# Tuning a nanobody against a bacterial NIPSNAP domain-containing protein

Target sequence: MIYELREYRIKPGCLQEFVRFMDEELLPFQASKGVTVVGSFTVPQDPSRYVWIRAFANERERERICQAVYGSSEWEERFGPKCDELMEAQGLQVSLLEPTPGSRLQ

Starting nanobody: EVQLVESGGGVVQPGGSLRLSCVASRIDISVSIFAWYRQTPGNQRDWLATILSDGSARYADSVKGRFTVSRDNAKNTVYLQMNSLRPEDTALYYCRDVYLRYWGQGTLVTVSS

The nanobody was modelled against a helical stretch of the target, including Q67, Y70, E76 and D84, and neighbouring strands bearing E4, R6 and V94. All structures and outcomes here were computed, with no measured affinities behind them.

Each mutant was compared with the parent sequence, meaning the best design up to that point. Numbering is sequential along each chain and follows no antibody scheme.

## I33N

In CDR1, I33 rested against target Q67 and Y70. Its replacement by asparagine underperformed in silico, and the mutant could not be placed reliably on the target. A polar amide was probably a poor substitute for hydrocarbon beside the tyrosine ring.

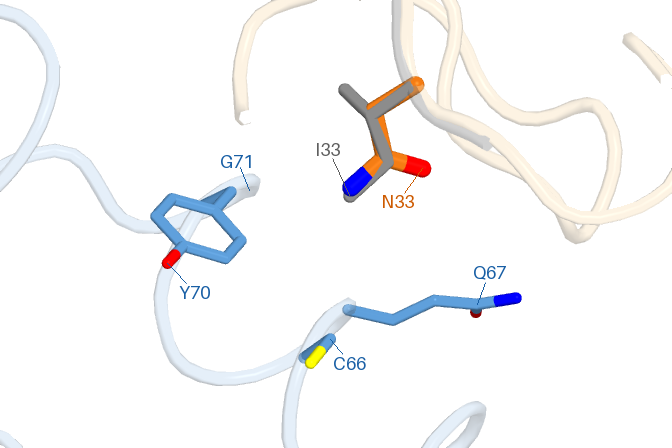
I33N overlaid on the parent pose near target Q67 and Y70, with the old side chain gray, the new one orange and target residues blue. In every panel, a dashed line is a polar contact in that particular model; the text counts only contacts that most of the models share.

## Y102W

Y102, in CDR3, only grazed target L92. Tryptophan there left the score about level. The larger ring found no lasting contact, although binder R101 gained a hydrogen bond to the backbone of target G80.

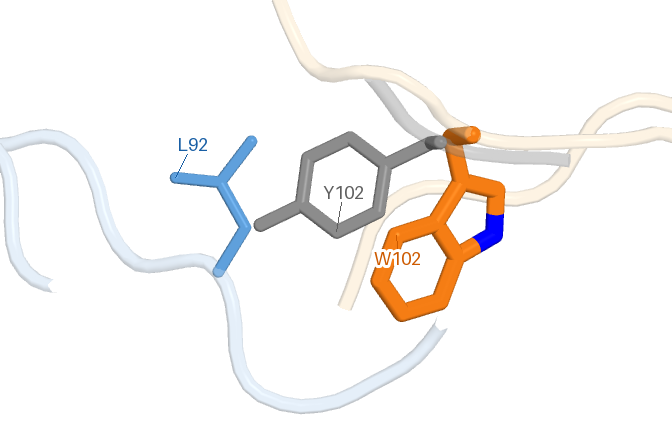
Y102W beside target L92.

## Y102G

Glycine removed the same side chain, and its faint contact with target L92, altogether. This mutant also matched the parent sequence. G102 had no steady partner, while binder S53 added a backbone hydrogen bond to target Q67. The ring appeared dispensable.

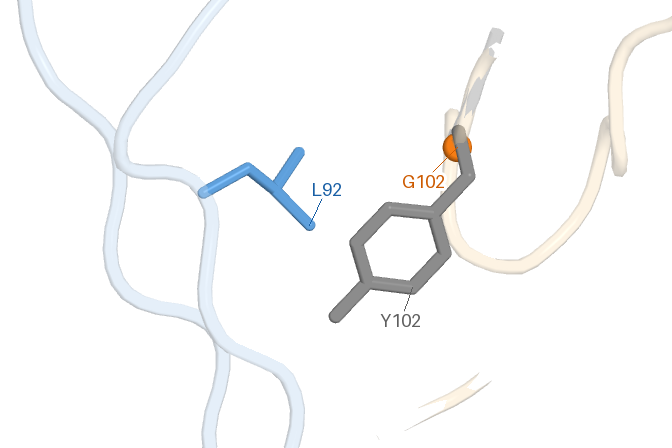
Y102G beside target L92.

## S30V+Y99W

S30 in CDR1 brushed target E63. Y99 in CDR3 hydrogen-bonded to target E4 and R62, lay against E4, C66 and Y70, and made a backbone hydrogen bond to R6. The double mutant scored much like the parent sequence.

V30 reached target L96, and binder R101 bonded to the target's G80 backbone. W99 kept the backbone bond and leaned on target E4 and V94. New nonpolar contacts may have offset the lost tyrosine interactions.

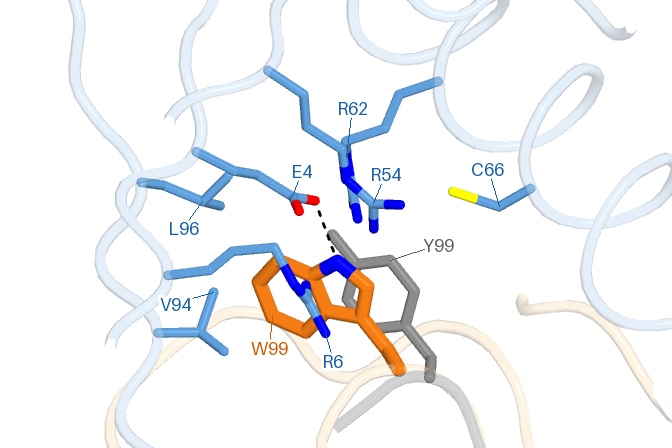
Y99W among target E4, R6, R62 and V94.

## T50D

The CDR2 residue T50 formed a hydrogen bond with target E76. With aspartate there, the nanobody was expected to be a weaker binder. No dependable pose emerged, plausibly because the change brought two negative charges together.

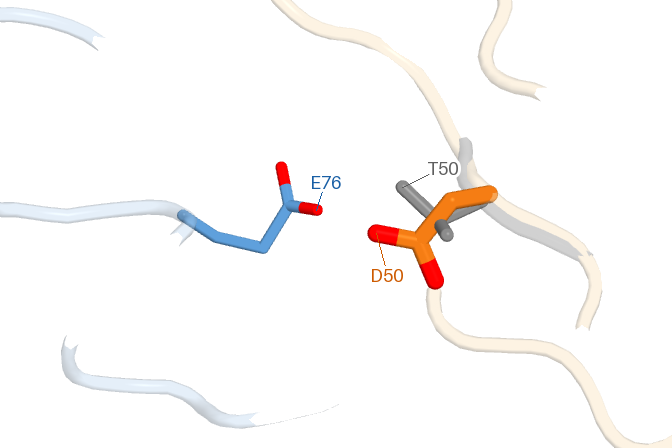
T50D overlaid on the parent pose beside target E76.

## R58L+R96S

R58 in CDR2 lay against target S73 and E76, and R96 in CDR3 formed a salt bridge with target D84. Replacing both was inferior by the score and left the pose uncertain. Removing positive charges from an acidic surface was a likely cause, though neither change was tested alone.

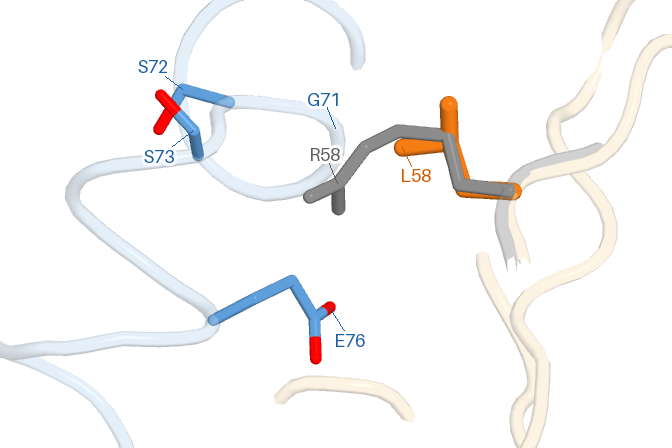
R58L overlaid on the parent pose near target S73 and E76.

## I33R+Y99N

Both original side chains touched target Y70, with I33 also meeting target Q67 and Y99 bonding to target E4 and R62. The mutant underperformed in silico. Without a trustworthy pose, the reason remained a guess: arginine may have crowded a nonpolar contact, or asparagine may have been too short to replace the ring.

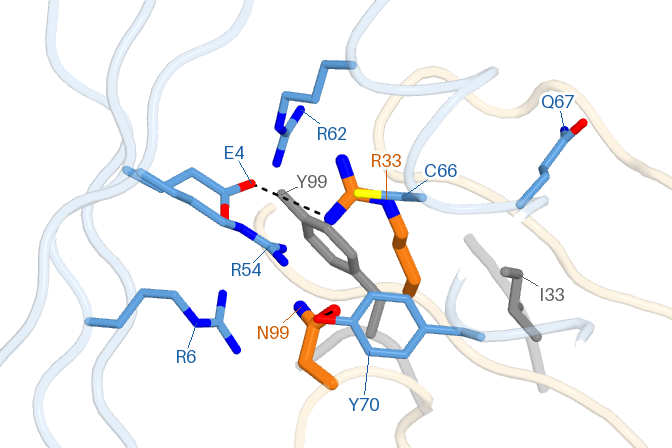
I33R+Y99N near target E4, R62, Q67 and Y70.

## V98Y+Y102L

Within CDR3, V98 touched target Y70, and Y102 skimmed target L92. This pair of changes outperformed the parent sequence in silico by a wide margin, and both were carried forward.

Y98 spread across target Y70, W75 and E76 and hydrogen-bonded to E76, whereas L102 made no steady contact. Binder V31, Y37 and L52 also gained contacts with target E63, E76 and G71, respectively. Fuller coverage of the aromatic patch was a plausible explanation, but no mutant isolated V98Y.

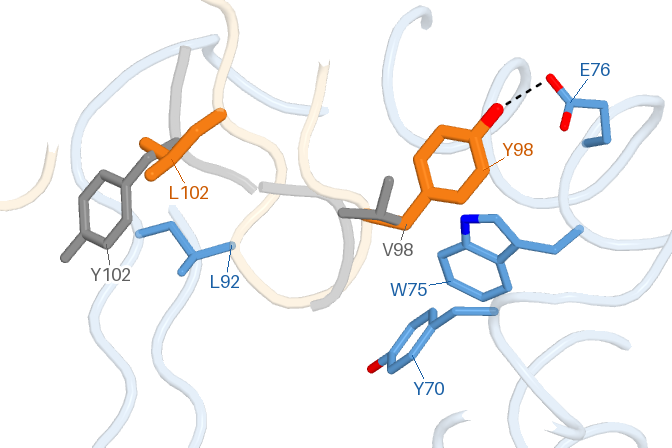
V98Y+Y102L with target Y70, W75, E76 and L92.

## I29S+S30G

In CDR1, I29 had no consistent partner, and S30 lightly touched target E63 and Q67. The mutant was superior by the score and became the parent sequence.

S29 and G30 only brushed the target around R62. Binder R58 gained contact with target S73, while binder Y37, W47 and T50 lost hydrogen bonds to target E76. These contacts did not explain the gain; smaller residues may have let the loop settle more easily.

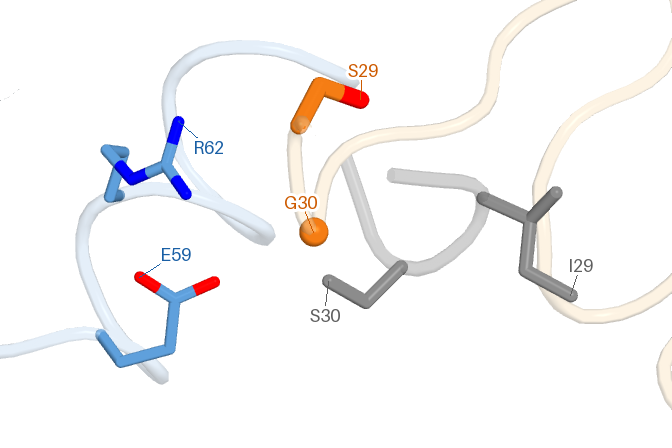
I29S+S30G near target E59 and R62, with the previous binder overlaid on the new pose.

## S53T+Y98I

S53 in CDR2 hydrogen-bonded to target Q67 through both side chain and backbone, while Y98 covered target Y70 and W75. The score hardly moved, so the parent sequence stayed.

T53 kept the backbone bond and rested on target Q67, and I98 touched only target Y70. Binder Y99 lost its bond to target R6, and binder L100 its contact with target V94. In this pairing at least, position 98 did not seem to need a ring.

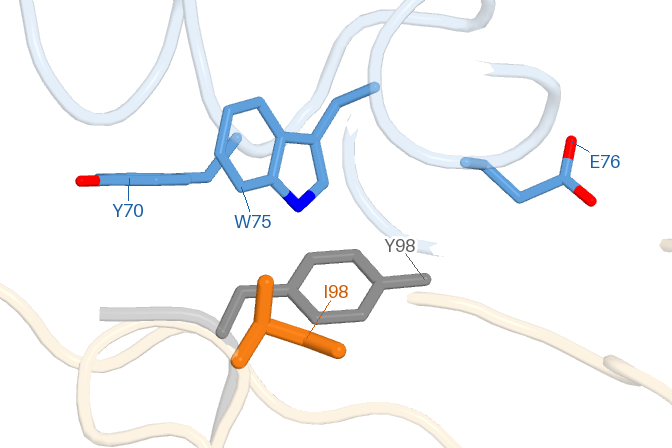
Y98I with target Y70, W75 and E76.

## Y98P+Y99A

These changes removed adjacent rings: Y98 from target Y70 and W75, and Y99 from its site among target E4, R62, C66, Y70 and V94. A weaker binder was predicted.

Both new residues still touched target Y70, and A99 held the backbone bond to target R6, but their other contacts vanished. Lost bulk or proline's backbone constraint could have been responsible.

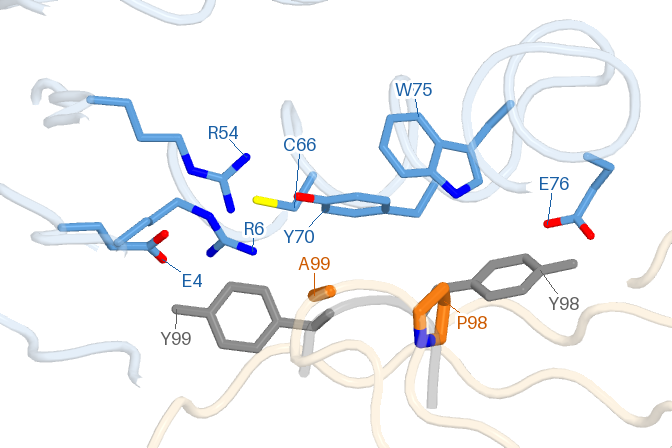
Y98P+Y99A near target E4, R6, Y70 and W75.

## R96K+Y99T

R96 paired with target D84, while Y99 reached target E4 and R62. The mutant was far inferior by the score.

K96 preserved the salt bridge, but T99 retained only the backbone bond to target R6. That pointed toward the missing tyrosine without clearing the lysine. New contacts from binder R101 and W103 to target Y8 and A89 evidently did not compensate.

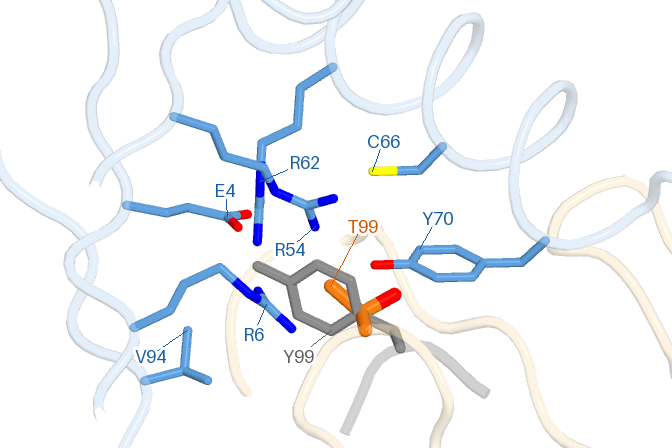
Y99T among target E4, R6, R62 and Y70.

## L52I+Y99D

L52 in CDR2 leaned on target Q67, and Y99 lay between the target's helix and strands. Changing both gave a mutant that underperformed heavily in silico.

The pose shifted, taking I52 to target E59 and E63 and breaking CDR1 contacts. D99 formed salt bridges with target R6, R54 and R62 but sat close to the negative E4. Repulsion and lost packing probably outweighed the new charge pairs.

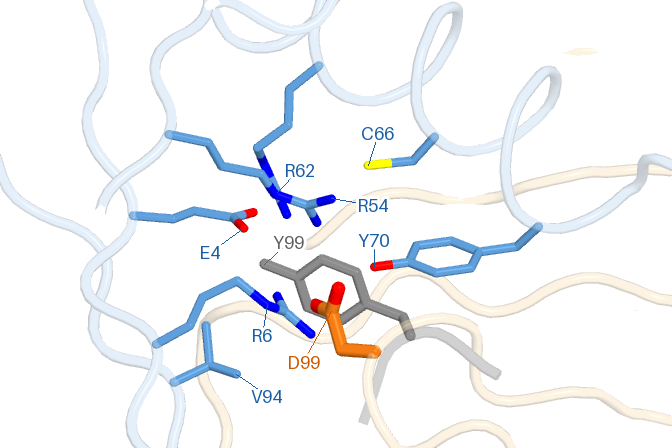
Y99D among target E4, R6, R54 and R62.

## S53Y

Tyrosine replaced the serine that hydrogen-bonded to target Q67. Predicted binding was essentially unchanged, and serine was retained. Y53 kept the backbone bond and lay against Q67, while binder W47 and T50 regained bonds to target E76. Packing apparently could stand in for serine's side-chain bond.

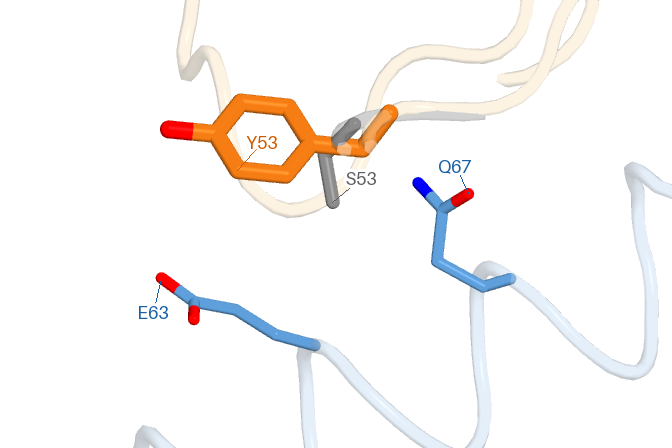
S53Y beside target E63 and Q67.

## I33V

I33, still against target Q67 and Y70, was shortened by one carbon. The mutant was expected to be a stronger binder and became the parent sequence.

V33 kept both partners and added target G71. Binder V31 gained a backbone hydrogen bond to target Q67, and binder S53 settled against the same residue. A smaller nonpolar side chain may have let the loops approach the helix more closely.

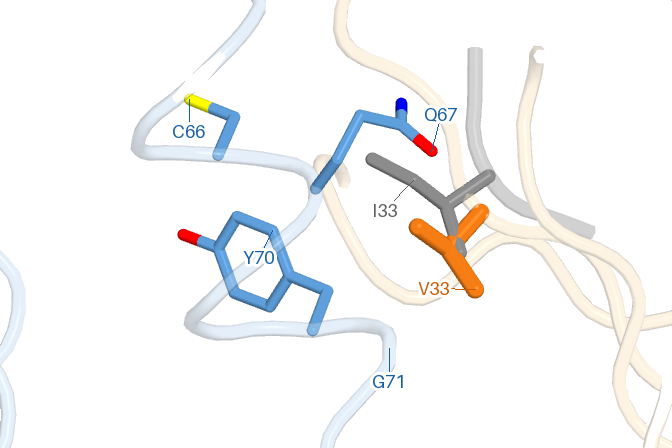
I33V with target C66, Q67, Y70 and G71.

## R58Q+Y98T

By now R58 formed a salt bridge with target E76, touched S73 and bonded to the backbone of G71 and S72. Y98 covered target Y70, W75 and E76. By the score, this mutant was greatly inferior.

Q58 merely grazed target G71, and T98 kept only target Y70, although binder Y37 regained its bond to target E76. Losses of charge pairing and packing may both have mattered.

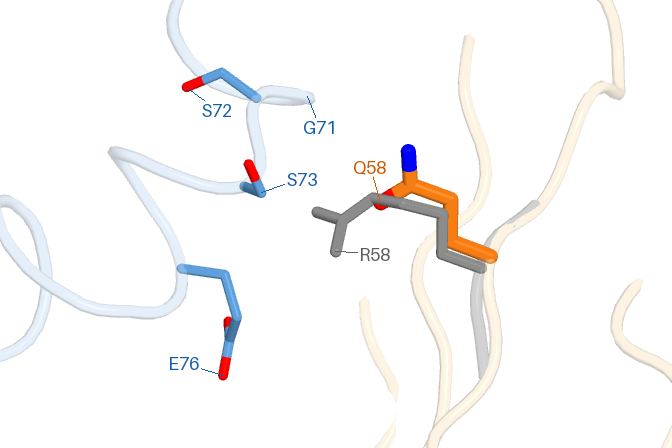
R58Q near target G71, S72, S73 and E76.

## S32Q+Y99H

S32 in CDR1 made a backbone hydrogen bond to target Q67, and Y99 still linked target E4 and R62. The mutant underperformed the parent sequence in silico.

Q32 kept its bond. H99 held on to target E4, R6 and Y70 but lost R62 and C66, and the contacts gained with I33V disappeared. Histidine may have been too small, or glutamine may have disturbed CDR1.

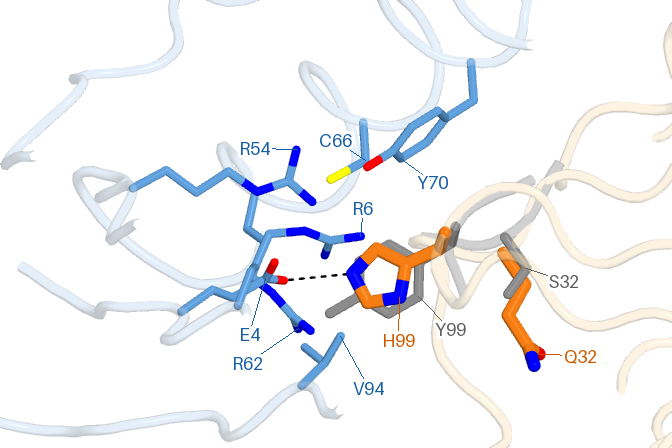
S32Q+Y99H with target E4, R6, R62, C66 and Y70.

## The final design and what the target favored

The best design combined I29S+S30G+I33V+V98Y+Y102L. It far outperformed the starting nanobody in silico, and its interface was predicted with confidence.

Final sequence: EVQLVESGGGVVQPGGSLRLSCVASRIDSGVSVFAWYRQTPGNQRDWLATILSDGSARYADSVKGRFTVSRDNAKNTVYLQMNSLRPEDTALYYCRDYYLRLWGQGTLVTVSS

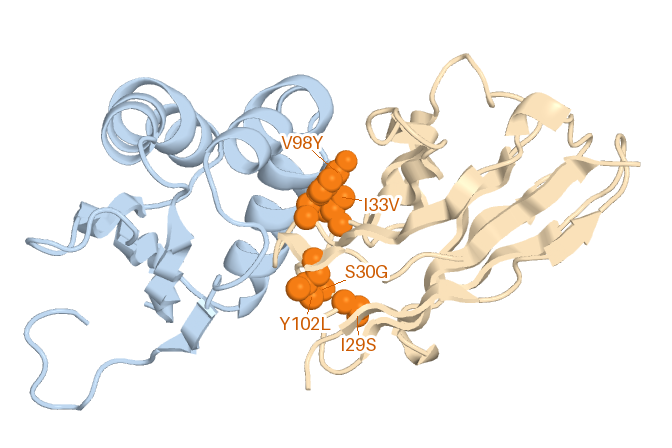
The final complex, with the target pale blue, the binder pale orange and the changed side chains as orange spheres.

The predictions favored a large aromatic residue at binder position 99, beside target E4 and R6. Tyrosine served, tryptophan was tolerated alongside S30V, and every smaller replacement fared worse, though always with a second change. Position 98 appeared to suit a bulky, largely nonpolar side chain, tyrosine or isoleucine, against target Y70. In CDR1, the models preferred compact, nonpolar valine at 33 and the small pair S29 and G30.

The predictions also favored keeping positive charge opposite the target's acids, with binder R58 facing E76 and binder R96 and R101 facing D84. Positions 53 and 102 tolerated varied side chains. The changes to avoid, by these models, were a polar residue at 33, an acid at 50 beside target E76, and any shrinking of 99, even when it brought new salt bridges.